# Shaping a minibinder for a bacterial nucleotidyl transferase domain protein

The starting design is a 71-residue minibinder in which β-strands, loops and a helix make up the fold. How it sits on its target, a bacterial polymerase nucleotidyl transferase domain-containing protein, is uncertain, because the modelling does not settle on a reliable placement.

Target sequence: MIKVQGLEDYCLKDIQTVVLSHIDHLRESFHFEDLDFSIKAIVPFGSRVAGLSSKKSDLDVKIEYTGKAREDDLLNALNDKKTSLKIENIRVDFYPEKHKTVSLES

Starting design: NDDMYIEIEVKNYPRRREIEVWAYGARSPESRQFALDLGRDLARRTGYTAVVYIDRNGKGFDEVRIEPNDQ

Computed backbone of the complex, before any changes:
Amino acid sequence: MIKVQGLEDYCLKDIQTVVLSHIDHLRESFHFEDLDFSIKAIVPFGSRVAGLSSKKSDLDVKIEYTGKAREDDLLNALNDKKTSLKIENIRVDFYPEKHKTVSLES
Amino acid sequence: NDDMYIEIEVKNYPRRREIEVWAYGARSPESRQFALDLGRDLARRTGYTAVVYIDRNGKGFDEVRIEPNDQ
Repeated sequence: MIKVQGLEDYCLKDIQTVVLSHIDHLRESFHFEDLDFSIKAIVPFGSRVAGLSSKKSDLDVKIEYTGKAREDDLLNALNDKKTSLKIENIRVDFYPEKHKTVSLES
Repeated sequence: NDDMYIEIEVKNYPRRREIEVWAYGARSPESRQFALDLGRDLARRTGYTAVVYIDRNGKGFDEVRIEPNDQ
């Protein structure tokens, strides 16, 4: 069970629901329609999960996905300065990680 | 079209959670409706009360509260 320092009243599912809702909004509103990605997992990590955070630490959230979108394009889109997500005044930073799929070499 | 900026913040209170949607620079009716639709969608998805704050051209915010069961 993942516990997030500073958000102990939130279970993992609560955090995942908020994050997914936010990303779905970004996809529809901020030119994400051309990015081909399907979210497979939303995983908090970093100092707040390792028990090493300060009160000023952000919450790092890994976004595991499949699809054609490049990680750096998705990184820039998810962390665009025109939008932000906070949970209890803690800023959430997103880190996409592309899953390798079994591919048919074409 | 607008220079709209959206900030979403989840707040935890003793007996409930709220999800705030701050729509800075939402000047057009379309941008304002978008913020309201987002609040409605977030309320439905999370089960939290959504509180949508719509910018009045820098002169404060209009507040709209949306419950998860509202249509």

All structures and binding outcomes here are computational estimates, and none has been measured. Every substitution is made in the binder, and each candidate is compared with the parent, the best design up to that point.

## Candidate 1: L42A

What happens when L42, in the binder's helix, becomes alanine?

Result: L42A scores below the parent. Alanine removes most of a hydrophobic side chain, but neither design has a dependable placement, so no particular contact can be blamed. L42 stays.

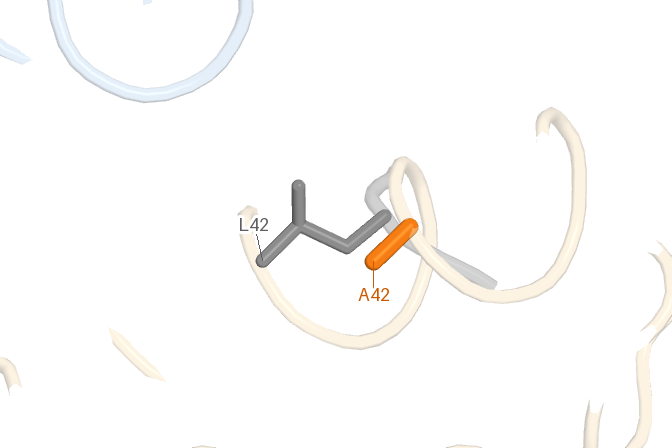
L42A, with the old binder overlaid on the new pose and no target residue in range; close-ups show the old side chain in gray, the new in orange and any target residues in blue. Throughout, dashed lines are the polar contacts of just the one model drawn; the discussion ignores those that don't recur across predictions.

## Candidate 2: Y48H

How does histidine compare with tyrosine at loop position 48?

Result: Y48H underperforms in silico. The new ring is smaller and more polar, but with the placement still unresolved, contacts offer no explanation. Y48 is retained.

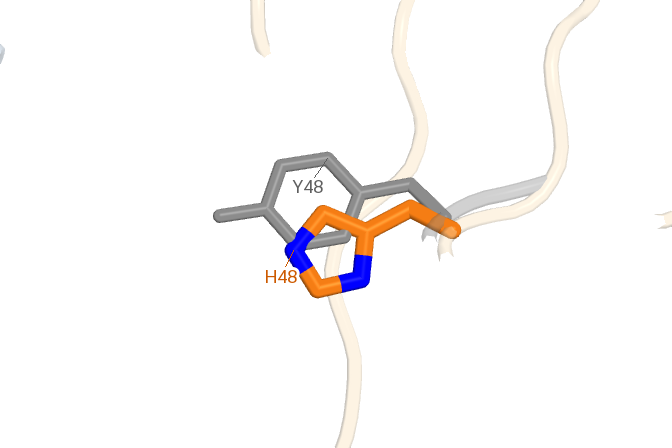
Y48H, with the old binder overlaid on the new pose and no target residue near enough to draw.

## Candidate 3: Y5W

What does tryptophan do in place of Y5, in the N-terminal loop?

Result: Y5W scores above the parent and replaces it. The binder now has a credible placement, with W5 resting against S84 on a target strand. The broader ring may help this poorly anchored design settle there.

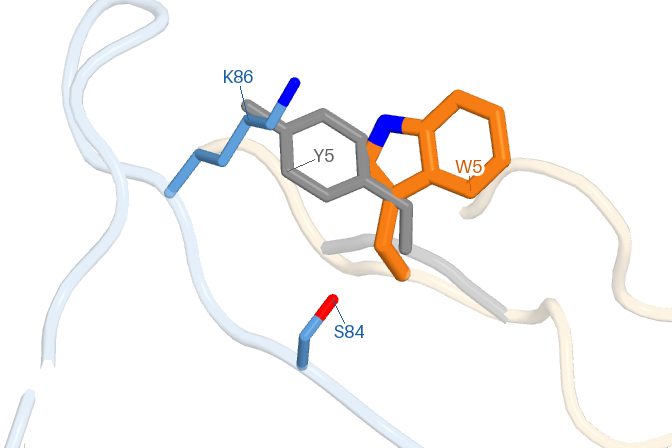
Y5W near target S84 and K86, with the old binder overlaid on the new pose.

## Candidate 4: D37N

What follows from removing the charge of D37, on the binder's helix?

Result: The candidate scores below the parent, so D37 stays. The aspartate only grazes target H25, and asparagine makes no lasting contact. So marginal a contact says little about the cause.

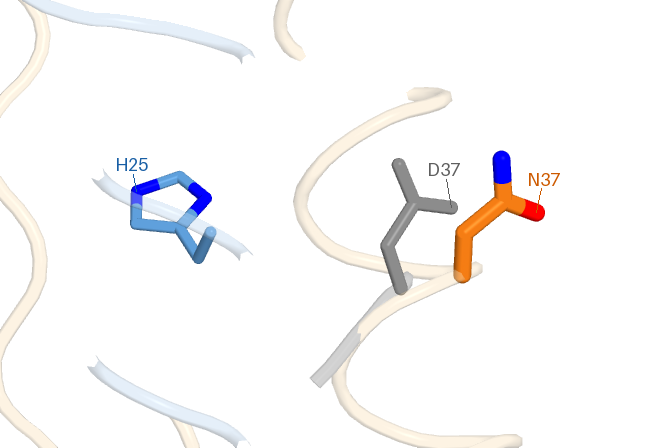
D37N beside target H25.

## Candidate 5: M4F

How does phenylalanine fare in place of M4, in the N-terminal loop?

Result: M4F outperforms the parent in silico and is carried forward. M4 makes a backbone hydrogen bond with target S84. F4 instead bonds through its backbone to target K82 and T83 and lays its ring against target F30. That aromatic pairing plausibly anchors the loop better than a flexible methionine does.

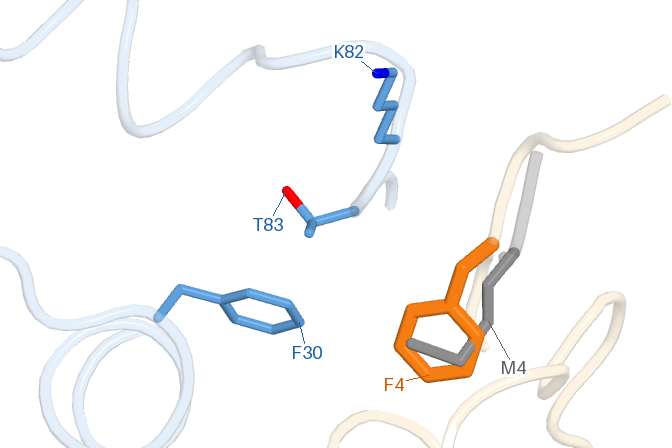
M4F with target F30, K82 and T83.

## Candidate 6: D3W

What is the effect of exchanging the neighbouring loop residue, D3, for tryptophan?

Result: D3W scores below the parent and is dropped. D3 skims target K81 and K82, whereas W3 leans on K82. Meanwhile, hydrogen bonds disappear between binder F4 and target T83, binder E7 and the backbone of target N89, and binder D41 and target H25. The bulky ring may gain its contact at the expense of the wider fit, and it also removes a negative charge near the lysines.

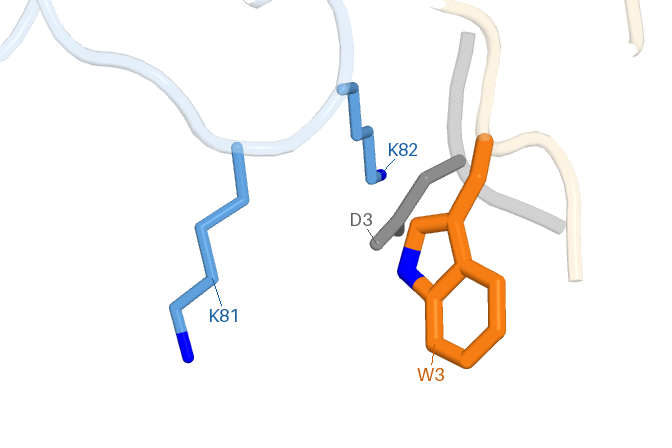
D3W next to target K81 and K82.

## Candidate 7: E9D

What happens when E9, on the binder's first strand, is shortened to aspartate?

Result: In silico, E9D underperforms, and E9 stays. The glutamate lies against target E88, close to a like charge. D9 contacts target K86 and hydrogen-bonds to the backbone of target E88 and N89.

The binder also moves. Its I6 and I8 pair with the backbone of target K82 and S84, its F4 loses the bonds to K82 and T83, and its W5 slides from S84 to K82. With so much traded, the contacts do not pinpoint the cause.

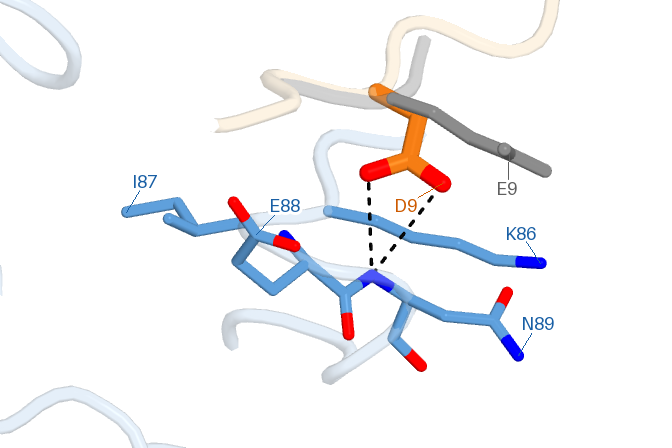
E9D with target K86, I87, E88 and N89, the old binder overlaid on the new pose.

## Candidate 8: G25K

How does the design respond to lysine in place of the loop residue G25?

Result: G25K scores level with the parent and is not adopted. Neither residue engages the target. Elsewhere, binder D41 approaches the like charge of target D24 and binder F4 loses its backbone bond to target T83, with no clear net effect.

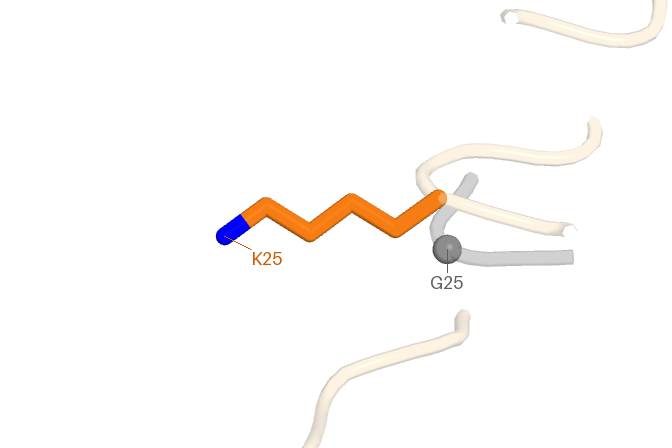
G25K, with no target residue near enough to draw.

## Candidate 9: N12I

What does isoleucine do in place of N12, farther along the first strand?

Result: N12I scores above the parent and takes over. N12 has no persistent target contact, whereas I12 nestles against target Y10 and D14 and hydrogen-bonds to Y10 through its backbone. Isoleucine favors strands and offers a nonpolar surface to the tyrosine ring, which may secure this end of the interface.

The binder repositions too. Backbone pairing passes from its F4 to I6 and I8, which bond with target K82 and S84, and its W5 moves from target S84 to K82. E9D produces the same rearrangement yet scores lower, suggesting that the movement alone is not the benefit.

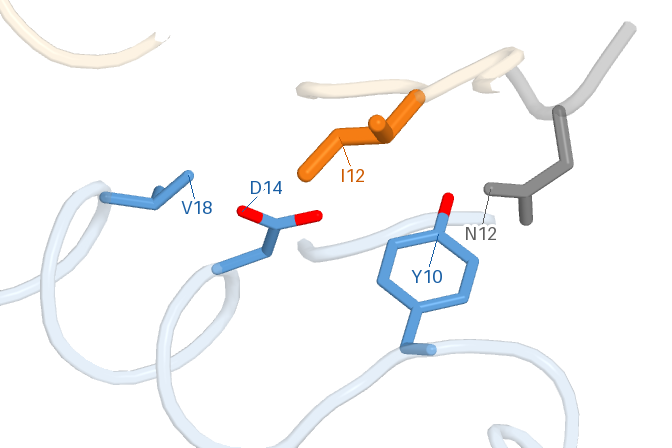
N12I with target Y10, D14 and V18, the old binder overlaid on the new pose.

## Candidate 10: D37N

How does the helix substitution D37N fare in the parent carrying F4 and I12?

Result: The two designs score alike, and D37 stays. Aspartate and asparagine both just brush target H25, so the charge appears to matter little in this arrangement.

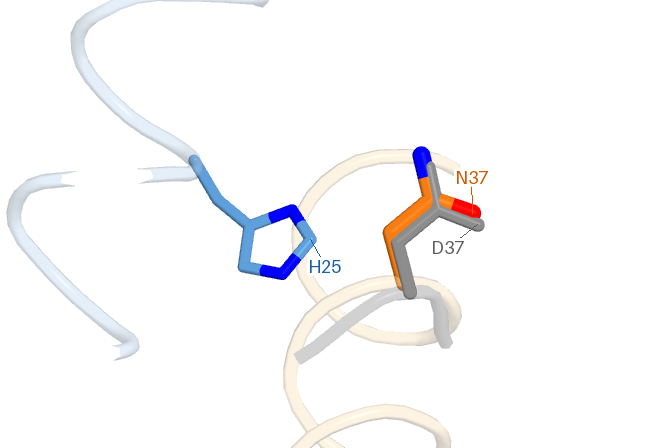
D37N and target H25.

## Candidate 11: D37N+D55E

What happens when D37N is combined with D55E, on the binder's third strand?

Result: The pair leaves the predicted outcome essentially unchanged and is set aside. Position 37 keeps its glancing contact with target H25, and neither acid at position 55 holds a target contact. Since D37N alone is neutral in this parent, D55E seems to add little.

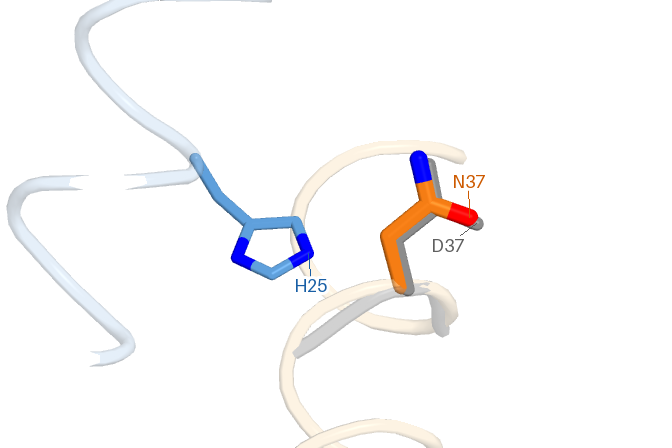
The D37N substitution near target H25.

## Candidate 12: W5Y+D55E

What comes of restoring tyrosine at loop position 5 together with D55E?

Result: This candidate outperforms the parent in silico, and both substitutions are kept. Y5 rests against target K82 as W5 does, E55 remains out of contact, and binder F4 gains packing against target T83.

The smaller ring may let the loop fit more closely now that the binder has moved. However, W5Y is not tested alone, so the gain belongs to the pair. Tryptophan's earlier advantage may be specific to its earlier setting.

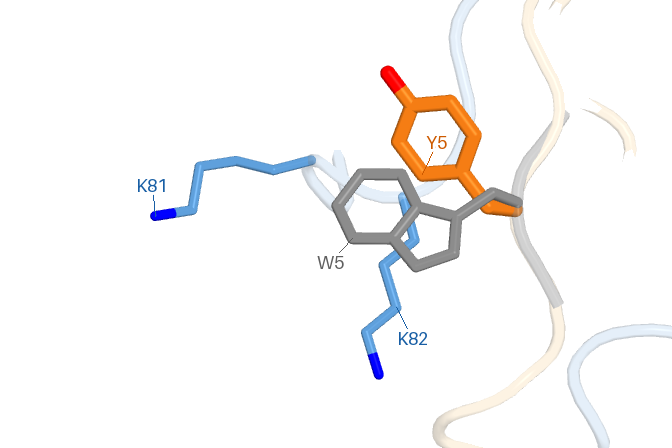
The W5Y substitution beside target K81 and K82.

## Candidate 13: D37N

With Y5 and E55 in place, how does D37N compare?

Result: It scores on a par with the parent, which keeps D37. Either side chain reaches only the edge of target H25, consistent with a position on the rim of the interface.

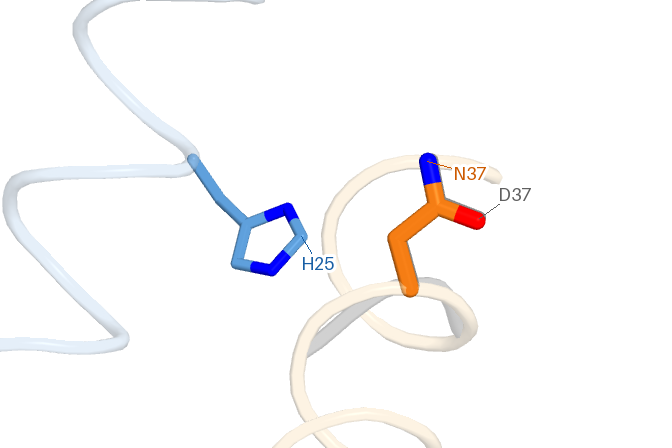
D37N alongside target H25.

## Candidate 14: Y48F

What is the effect of removing the hydroxyl from the loop residue Y48?

Result: Y48F neither outperforms nor underperforms in silico, and Y48 stays. Tyrosine's faint contact with target D14 is lost, so the hydroxyl looks dispensable. Histidine's poorer showing here might reflect a preference for a less polar ring, though it comes from a different parent.

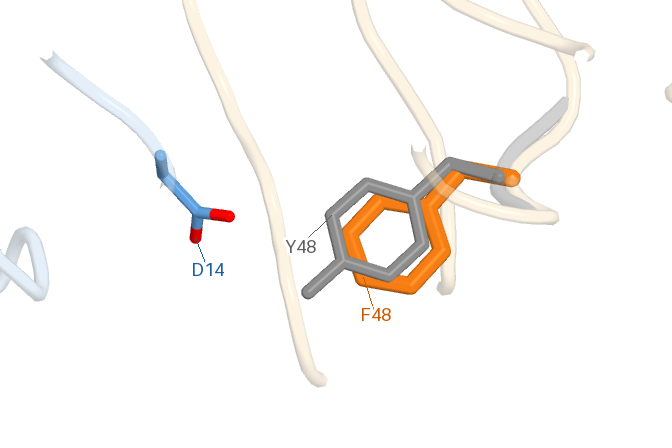
Y48F near target D14.

## Candidate 15: L38R

How does arginine perform in place of L38, on the binder's helix?

Result: L38R scores below the parent and is discarded. L38 sits against S21 on the target's helix. R38 hydrogen-bonds to that serine and also reaches target H22 and H25, while binder E7 gains a salt bridge with target K86. The added contacts do not explain the decline, but confining a long, charged side chain between helices may cost more than they repay.

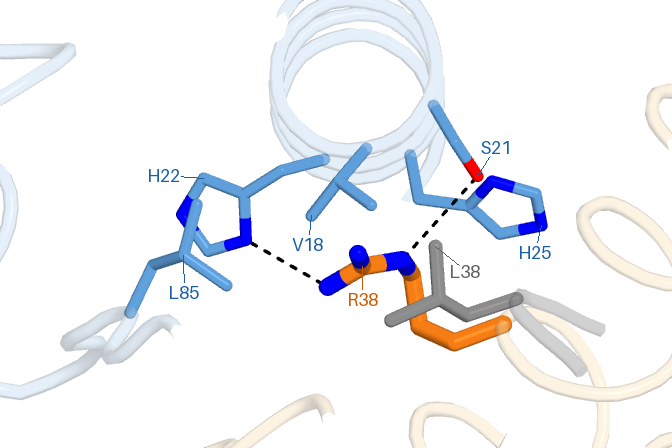
L38R among target V18, S21, H22, H25 and L85.

## Candidate 16: I6H+Y13H

What happens when histidine replaces both I6 and Y13 on the first strand?

Result: The pair underperforms in silico, so both original residues stay. H6 preserves the backbone bonds of I6 with target K82 and S84 and adds packing against target F30 and T83. Position 13 is out of contact either way. Binder E7 gains a salt bridge with target K86, but binder F4 loses its hold on target T83.

H6 may compete with F4 for space, or the histidines may support the strand less well. Neither substitution can be singled out.

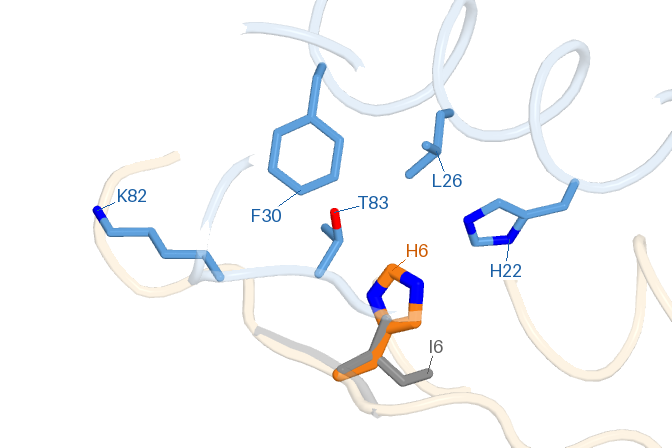
The I6H substitution with target H22, L26, F30, K82 and T83.

## Candidate 17: F4N

How does asparagine compare with phenylalanine at loop position 4?

Result: F4N scores below the parent, and F4 is retained. The ring spans target S29, F30 and T83, while the small, polar asparagine reaches only F30. Together with M4F, this suggests that the patch suits a broad aromatic surface.

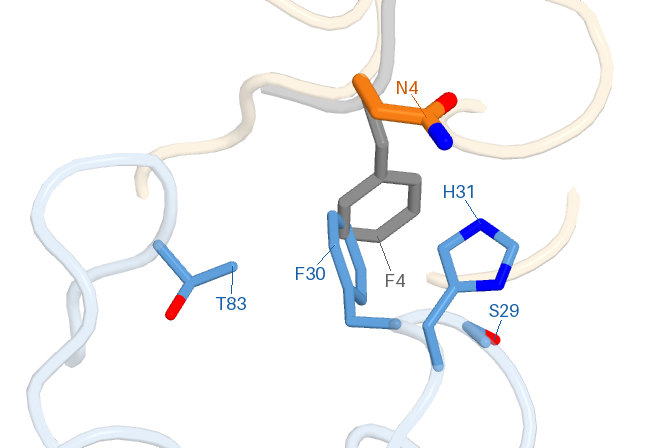
F4N with target S29, F30, H31 and T83.

## Candidate 18: D41E

What follows from lengthening D41, on the binder's helix, to glutamate?

Result: In silico the candidate underperforms, so D41 stays. Both side chains lie against target H25, but only aspartate hydrogen-bonds to target S21. The charge is unchanged, so the extra methylene probably spoils the geometry of that bond.

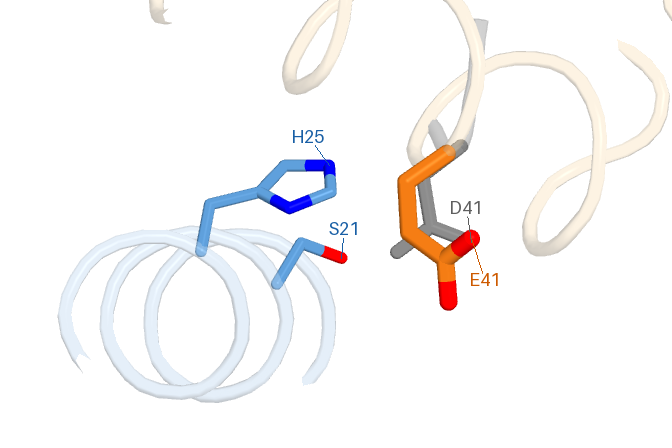
D41E with target S21 and H25.

## The best design and what the target favors

Candidate 12 is the best overall, scoring far above the starting design with a confidently predicted interface. It carries M4F+N12I+D55E, with position 5 back to tyrosine.

Final design: NDDFYIEIEVKIYPRRREIEVWAYGARSPESRQFALDLGRDLARRTGYTAVVYIERNGKGFDEVRIEPNDQ

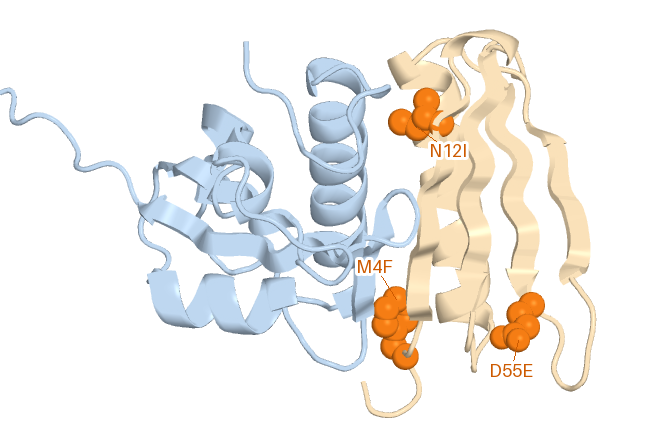
The final complex, with the target pale blue, the binder pale orange and the side chains that differ from the start as orange spheres.

The predictions favor a binder strand paired along the target's K82–E88 stretch. Binder I6, I8 and V10 supply the backbone hydrogen bonds, and I8 and V10 add branched, nonpolar side chains against target L85 and V18. Binder E9 contacts target K86 and bonds to the backbone of N89, while binder K11 lies against target E88.

At one end of this strand, the predictions favor an aromatic residue at binder position 4, covering target S29, F30 and T83, with Y5 beside it against target K82. At the other end, they favor a hydrophobic residue at position 12, against target Y10 and D14.

The binder's helix covers the target's helical face. Its hydrophobic F34 meets target H22, H25 and L26, its L38 meets S21, and its L42 meets T17, V18 and S21. The short acid D41 hydrogen-bonds to target S21, and the basic R45 lies along target T17 and L20 and forms a salt bridge with D24. Of these, F34 and R45 are never varied, so their roles rest on the model alone.

The predictions argue against tryptophan at binder position 3, asparagine at 4, histidines at 6 and 13 together, arginine at 38, and changing the length of the acids at 9 and 41. Alanine at 42 and histidine at 48 also score lower, though only in the unsettled starting design. G25K, Y48F and, in the later parents, D37N make little difference. Extra contacts alone are a poor guide: the predictions favor side chains that fit while preserving the contacts around them.